# A minibinder at a strand edge of dephospho-CoA kinase

A protein surface that combines a β-strand edge with flanking helices poses a mixed chemical problem. Backbone groups, nonpolar side chains and charges lie close together, and a partner must compensate for the water it strips from each. Here that surface belonged to dephospho-CoA kinase from Bacillota, and the partner was a 70-residue minibinder.

Target sequence: MRIPVIGLTGQTGAGKSTVAGMLKQRGYCVIDADAVARSVMAPGSPVLDSLAEAFGRAVIKSDGSLDRAALAKAAFASREATLKLNAVTHPPIDREIRKRIRAAARQGAGAVVLDAAALLESPSAKRCDYIAVVCAQEQLRLERIVKRDGLTVEQARRRIGAQMPALEYLLAADIIILAGPPFDLEEQVNRLAAMIDAVAVKNERAQTPGDKENEDE

Starting binder: MLKIKRHFFPVSLKLSADEIYEEINKEIEKLKKEGASNPLVFVPRPDDPDVEDYKPDYLNLLIVYEEEED

Here is the predicted structure of the unmutated complex.
Amino acid sequence: MRIPVIGLTGQTGAGKSTVAGMLKQRGYCVIDADAVARSVMAPGSPVLDSLAEAFGRAVIKSDGSLDRAALAKAAFASREATLKLNAVTHPPIDREIRKRIRAAARQGAGAVVLDAAALLESPSAKRCDYIAVVCAQEQLRLERIVKRDGLTVEQARRRIGAQMPALEYLLAADIIILAGPPFDLEEQVNRLAAMIDAVAVKNERAQTPGDKENEDE
Amino acid sequence: MLKIKRHFFPVSLKLSADEIYEEINKEIEKLKKEGASNPLVFVPRPDDPDVEDYKPDYLNLLIVYEEEED
Repeated sequence: MRIPVIGLTGQTGAGKSTVAGMLKQRGYCVIDADAVARSVMAPGSPVLDSLAEAFGRAVIKSDGSLDRAALAKAAFASREATLKLNAVTHPPIDREIRKRIRAAARQGAGAVVLDAAALLESPSAKRCDYIAVVCAQEQLRLERIVKRDGLTVEQARRRIGAQMPALEYLLAADIIILAGPPFDLEEQVNRLAAMIDAVAVKNERAQTPGDKENEDE
Repeated sequence: MLKIKRHFFPVSLKLSADEIYEEINKEIEKLKKEGASNPLVFVPRPDDPDVEDYKPDYLNLLIVYEEEED
């Protein structure tokens, strides 16, 4: 049984984690794709062997864990190295995400929210029936990154500049969630939740067409 | 009752994302003064069968909101 997938993404500092938390508090099934990525690259994972083969043994620490700094240095040295990192890591992450979606469906979830910072740059985007993008003014995102991560303004600007431009996120969206003053995030999440419920109900009816004659009001 | 307000930004204006957010805010503020609640912005696709009057040279936005029945 296939259930709808709502992607949740946004630029760093926009407020994606706040929206994900609000949906989680309301009982929606939220899959944290960033946590999945971390779990797939835990010590003992075959993915670490593939990374070592692709980038050298130096990306693996002596305790068997991933040396994230060494990997970042190697993988972001060129566009080719970044693509190579993606080719190694995207398939196993995608497999685990699919497994989690199937498990949620078996447990009775009517829809899944796929919470992913790099959603639009991954194959998971194609699994989403809708993509919700959390957006905020650039200055607000900058301030949040500086405060949250203890960065200088210059470091925060470099982090923002390394991501897809805000306009590209907006153009890829099916739904725009506007975070920060003067927007009311609770109101927007109310409407998003209602949409998720409606999509889940529509999908359930499509899966059991014979039950339409016996459906509740 | 659910209502939809359509809003269009000409692509030729080449607005930044921040400028688009500011224009959306103006529209939402106007709707809220008229009794709207729980607004959410949708970006319809050109081939969406539920969207009439899609304008191909514009960024098309739908603001979906509730209106109080009192």

All structures and binding changes described here were predicted by a computational model, and none was observed experimentally. Each candidate carried mutations in the binder and was compared with the current lead, initially the starting design.

## The paired strand and its flanking charges

If Phe42 to Ala and Glu66 to Arg were made together, binding would probably be severely compromised. On the binder's second strand, Phe42 had rested against target Ile175 and Met195, whereas alanine only grazed Asp174 and Ile175. On the third strand, Arg66 replaced a salt bridge to target Arg191 with a like charge. Either lost burial or repulsion could explain the result.

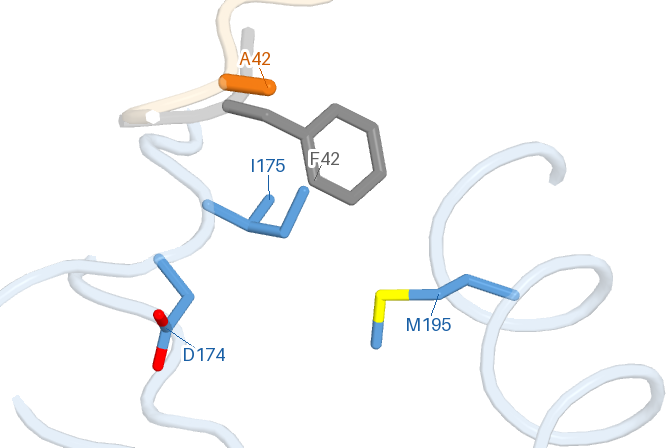
Phe42 to Ala, with the old side chain gray, the new one orange, and target Asp174, Ile175 and Met195 blue. Dashes in these pictures mark polar contacts in a single prediction; only those that persist from model to model count as bonds in the text.

For Lys32 to Glu with Arg45 to Met, the prediction was greatly reduced binding. Lys32, on the first helix, had formed a salt bridge with target Glu187, and loop residue Arg45 another with target Asp174. The candidate could not be placed reliably on the target, so a role for the lost positive charges remained an inference.

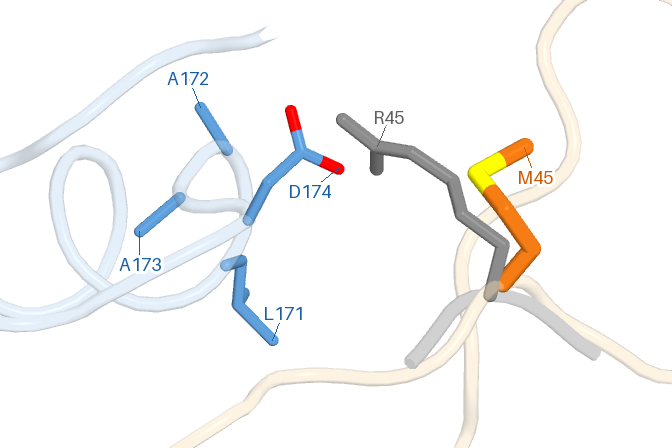
Arg45 to Met, with target Leu171, Ala172, Ala173 and Asp174.

## The helix face, central strand and outlying loop

The variant combining Phe8 to Ala, Tyr21 to Phe, Pro46 to Lys and Glu67 to Lys showed improved predicted binding and became the current lead. Of these positions, only 21, on the first helix, consistently met the target. Its ring kept target Cys135, Ala136, Leu170 and Leu178 and exchanged Gln137 for Phe183. Shedding a hydroxyl plausibly suited this largely nonpolar patch, although the mutation was never tested alone.

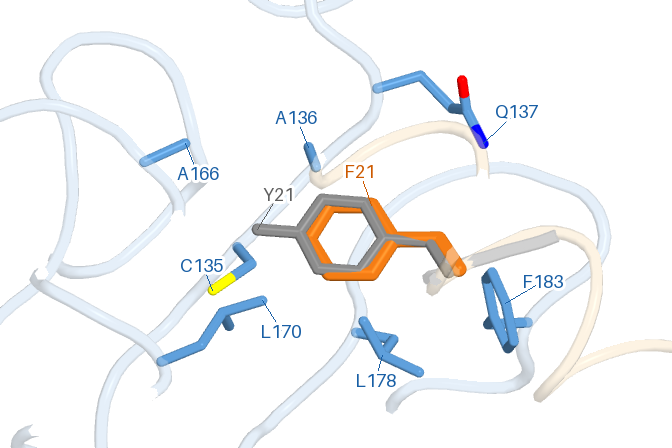
Tyr21 to Phe, with target Cys135, Ala136, Leu170, Leu178 and Phe183.

With Asp18 to Phe, Glu22 to Lys, Leu40 to Ile and Glu66 to Asp, the binder was expected to bind far less readily. Ile40 retained leucine's neighbors and added target Ile177, while Asp66 kept the salt bridge to target Arg191 but lost the packing against it. Phe18 could not reproduce the hydrogen bond from the helix to the backbone of target Glu138, a likely part of the cost.

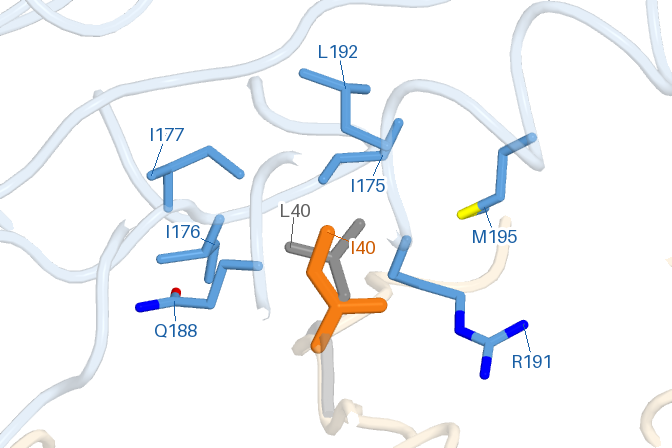
Leu40 to Ile, with target Ile175, Ile177, Gln188, Arg191 and Leu192.

Were Asp48 to His and Tyr54 to Trp introduced, binding would probably improve, and this candidate became the current lead. Neither loop position held a lasting target contact before or after. Elsewhere, binder Phe21 gained target Gln137, and Arg45 lost its salt bridge to target Asp174. These contacts did not explain the gain, but they suggested that the bridge was dispensable.

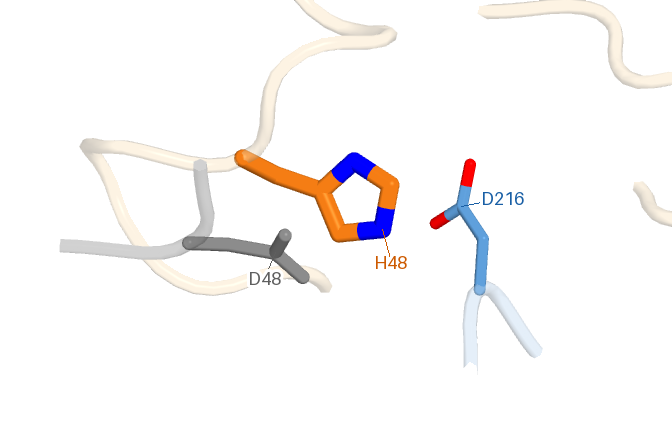
Asp48 to His, with target Asp216.

## The helix against the nonpolar patch

Leu13 to Val, Ile20 to Thr, Phe21 to Trp and Asp50 to Glu drew a prediction of much weaker binding. Both Ile20 and Phe21 had lain against target Leu170. The smaller, polar threonine lost that contact, as did tryptophan despite its bulk. Since loop positions 13 and 50 had offered little or no contact, uncovering Leu170 seemed the likelier cause.

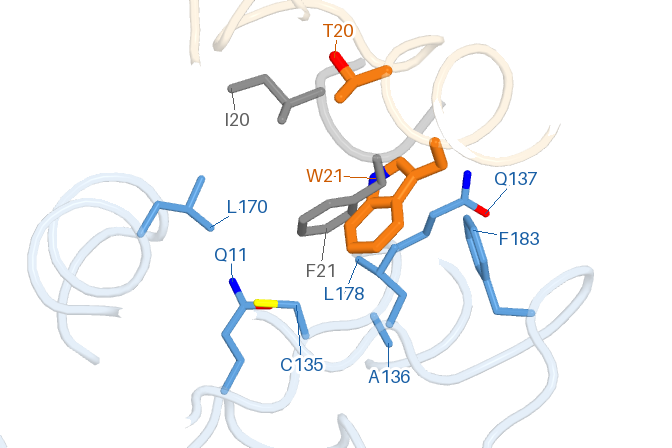
Phe21 to Trp and Ile20 to Thr, with target Cys135, Leu170, Leu178 and Phe183.

The candidate bearing Leu15 to Asn, Ala17 to Val, Pro49 to Ala and Leu59 to Phe showed sharply reduced binding in the model. Val17 reached beyond target Ala166 to Leu167 and Leu170, and Phe59 added target Leu171 and Ile176. However, Asn15 lost a light touch on target Leu167, and binder Asp18 lost its hydrogen bond to Glu138. The added bulk may have unsettled the helix.

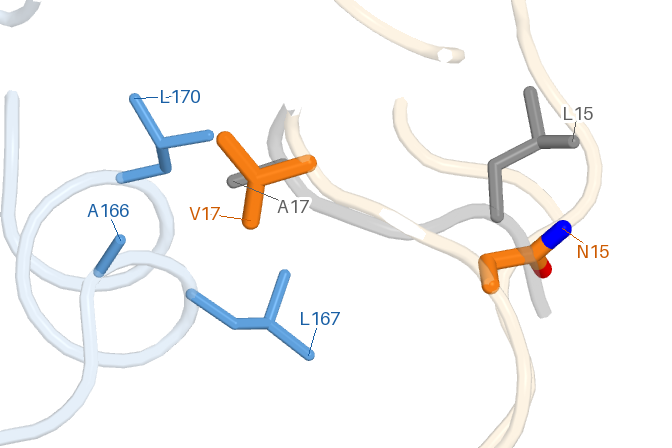
Ala17 to Val and Leu15 to Asn, with target Ala166, Leu167 and Leu170.

After Ile20 to Met, Phe21 to Met, Glu22 to Ser and Pro39 to Leu, the binder was predicted to engage far less readily. Met20 moved from target Leu170 to Leu167, Met21 also left Leu170, and binder Ile24 parted from target Leu178. Leu39 traded packing against target Glu187 for a backbone hydrogen bond. Flexible methionines apparently supplied hydrophobicity without the shape this patch favored.

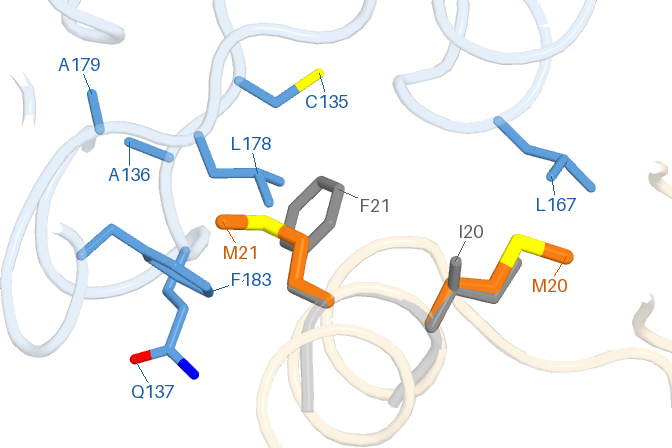
Phe21 to Met and Ile20 to Met, with target Cys135, Leu167, Leu178 and Phe183.

## The sheet and its adjoining loops

If Asp18 to Met, Glu22 to Asn, Val41 to Phe and Val43 to Gly were combined, binding would probably suffer greatly. The backbone hydrogen bonds from position 41 to target Ile176 and from 43 to target Asp174 survived, and Phe41 added target Leu178 and Gln188. Yet glycine gave up valine's fit against target Ala173, Asp174 and Ile176, and Met18 lost aspartate's hydrogen bonds. Strand pairing alone appeared insufficient.

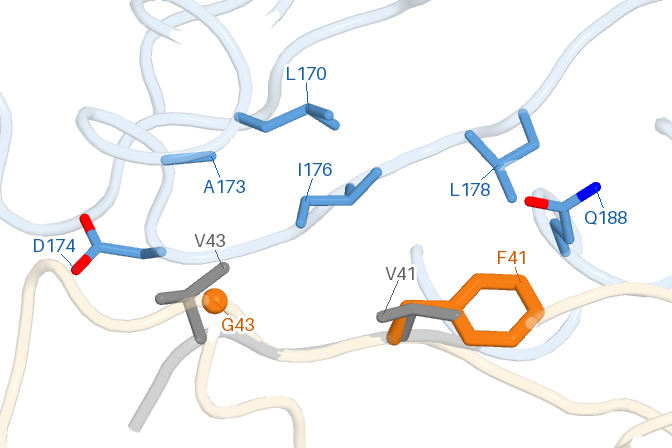
Val43 to Gly and Val41 to Phe, with target Ala173, Asp174, Ile176 and Leu178.

For Pro39 to Leu, Phe42 to Asp, Pro49 to Ser and Val64 to Arg, the computed verdict was a large loss of binding. Asp42 abandoned target Ile175 and Met195 for a salt bridge with Arg191, while Arg64 put a like charge beside that same arginine, where valine had nestled. The binder shifted, and its helix lost contacts with target Leu170, Leu178 and Phe183. The new ion pair seemed poor compensation.

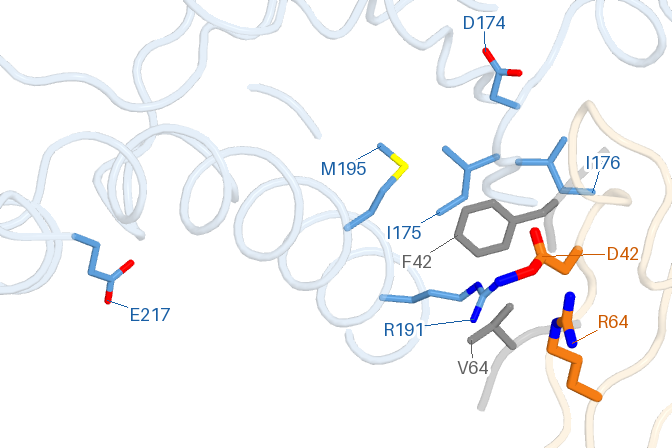
Phe42 to Asp and Val64 to Arg, with target Ile175, Arg191 and Met195.

The variant with Arg6 to Lys, Glu27 to Asn, Pro44 to Ala and Trp54 to Tyr showed reduced predicted binding. Of the residues replaced, only Arg6 had even brushed the target, at Glu217, so the contacts offered little explanation. The reversal at position 54 was consistent with a benefit from tryptophan, without establishing one.

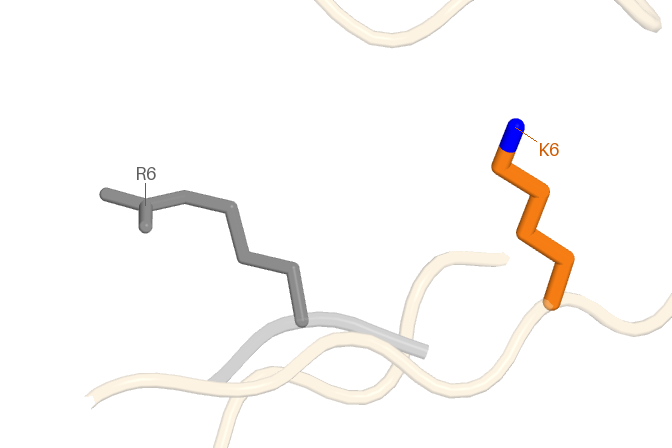
Arg6 to Lys, with the old binder laid onto the new pose and no target residue near enough to draw.

Given Ile4 to Leu, Asp18 to Lys, Val43 to Ala and Leu61 to His, the binder was expected to associate much less readily. Ala43 kept its hold on target Asp174 but fell short of Ala173 and Ile176, although His61 made firmer contact with the latter. Lys18 lost the hydrogen bonds to target Gln137 and Glu138. Strand and helix may both have loosened.

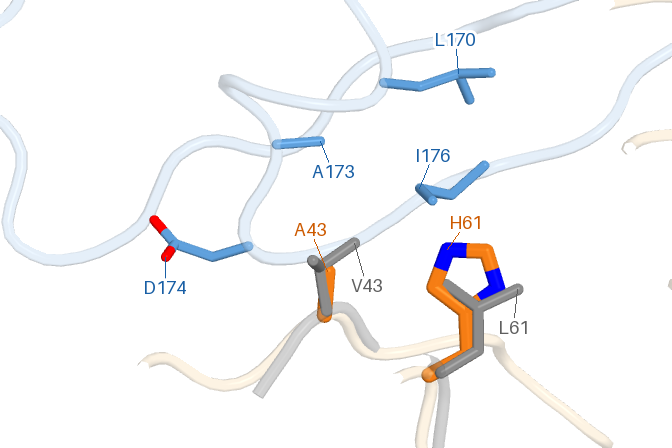
Val43 to Ala and Leu61 to His, with target Ala173, Asp174 and Ile176.

Were Phe42 to Val and Val43 to Ala made, binding would probably be badly impaired. Val42 still reached target Met195 but lost Ile175, and Ala43 retained only its backbone hydrogen bond to target Asp174. Because both replacements were nonpolar, the result pointed to side-chain size and shape at this pair of positions, though their shares could not be separated.

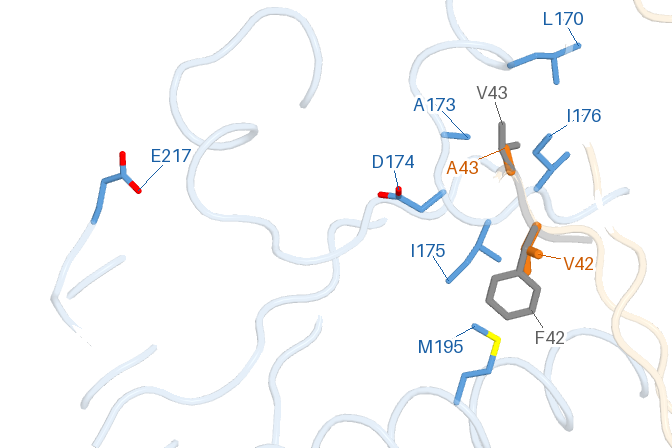
Val43 to Ala and Phe42 to Val, with target Asp174, Ile175, Ile176 and Met195.

## The start of the helix

Ala17 to Tyr with Ile20 to Met brought a forecast of greatly weakened binding. Tyr17 spread from target Ala166 onto Cys135, Ala136, Gln137 and Leu170, and Met20 stayed on Leu170. Meanwhile, binder Phe21 lost Leu170 and Asp18 lost its bond to target Glu138. Tyrosine may have competed for surface that its neighbors already used well.

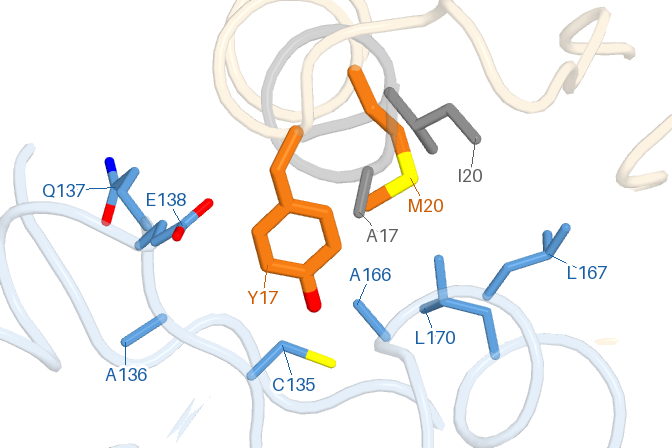
Ala17 to Tyr and Ile20 to Met, with target Gln137, Glu138, Ala166 and Leu170.

The Leu15 to Gln and Glu22 to Lys variant showed lower modelled binding. Gln15 lost leucine's faint contact with target Leu167, while Lys22 skimmed target Gln137 as glutamate had. Such small differences at the rim left the decline largely unexplained.

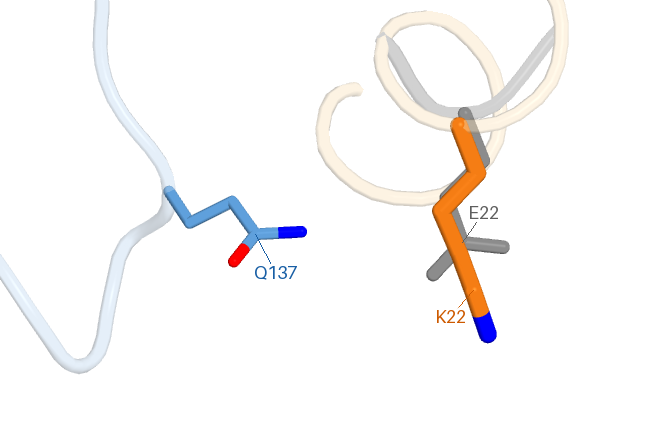
Glu22 to Lys, with target Gln137.

## The helix and strand side by side

Carrying Ala17 to Ser and Phe42 to Glu, the binder was predicted to bind far less readily. Ser17 exchanged contact with target Ala166 for a hydrogen bond to target Gln11. Glu42 lost target Met195 and only grazed Asp174, Ile175 and Arg191. A carboxylate is costly to dehydrate and was probably a poor substitute for a ring covering nonpolar surface.

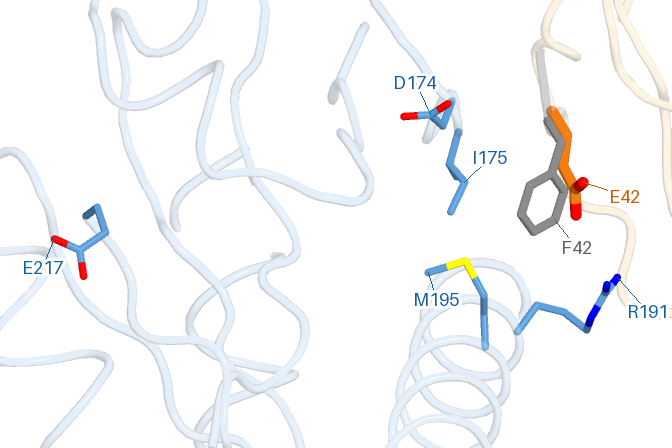
Phe42 to Glu, with target Asp174, Ile175, Arg191 and Met195.

If Ile28 to Phe and Val41 to Leu were introduced, binding would probably be reduced. Phe28 kept contact with target Phe183, and Leu41 preserved the pairing with target Ile176 while adding Leu178. However, binder Ile20 lost target Leu170, Phe21 lost target Gln137, and Lys32 lost its salt bridge to target Glu187. The larger side chains may have nudged the helix out of place.

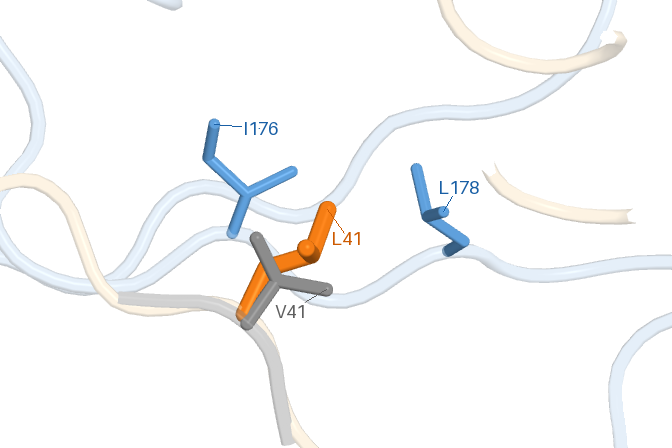
Val41 to Leu, with target Ile176 and Leu178.

## The whole interface

The best design was the fifth candidate, whose predicted binding was far better than that of the start and whose interface was modelled with confidence. It carried Phe8 to Ala, Tyr21 to Phe, Pro46 to Lys, Asp48 to His, Tyr54 to Trp and Glu67 to Lys.

Final binder: MLKIKRHAFPVSLKLSADEIFEEINKEIEKLKKEGASNPLVFVPRKDHPDVEDWKPDYLNLLIVYEKEED

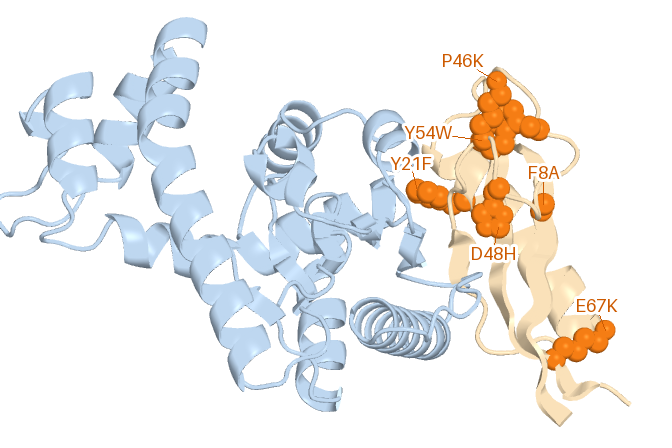
The final complex, with the target pale blue, the binder pale orange and the side chains that differ from the start as orange spheres.

Because mutations always came in groups, the preferences at single positions remained inferences. The predictions favored a binder strand paired with target Ile176 and Asp174 and supported by well-fitted nonpolar side chains: leucine at 40, valines at 41 and 43, and phenylalanine at 42 over target Ile175 and Met195.

On the binder's helix, they favored a small alanine at 17, Asp18 bonded to the backbone of target Glu138, and Ile20, Phe21, Ile24 and Ile28 covering target Leu170, Leu178 and Phe183. At the rim, binder Lys32 and Glu66 complemented target Glu187 and Arg191.

The predictions disfavored shrinking binder positions 42 and 43, placing an acid at 42, enlarging 17 or 41, and bringing positive charge near target Arg191. Added contacts repeatedly failed to improve predicted binding when the helix gave up its hold on target Leu170 or Glu138.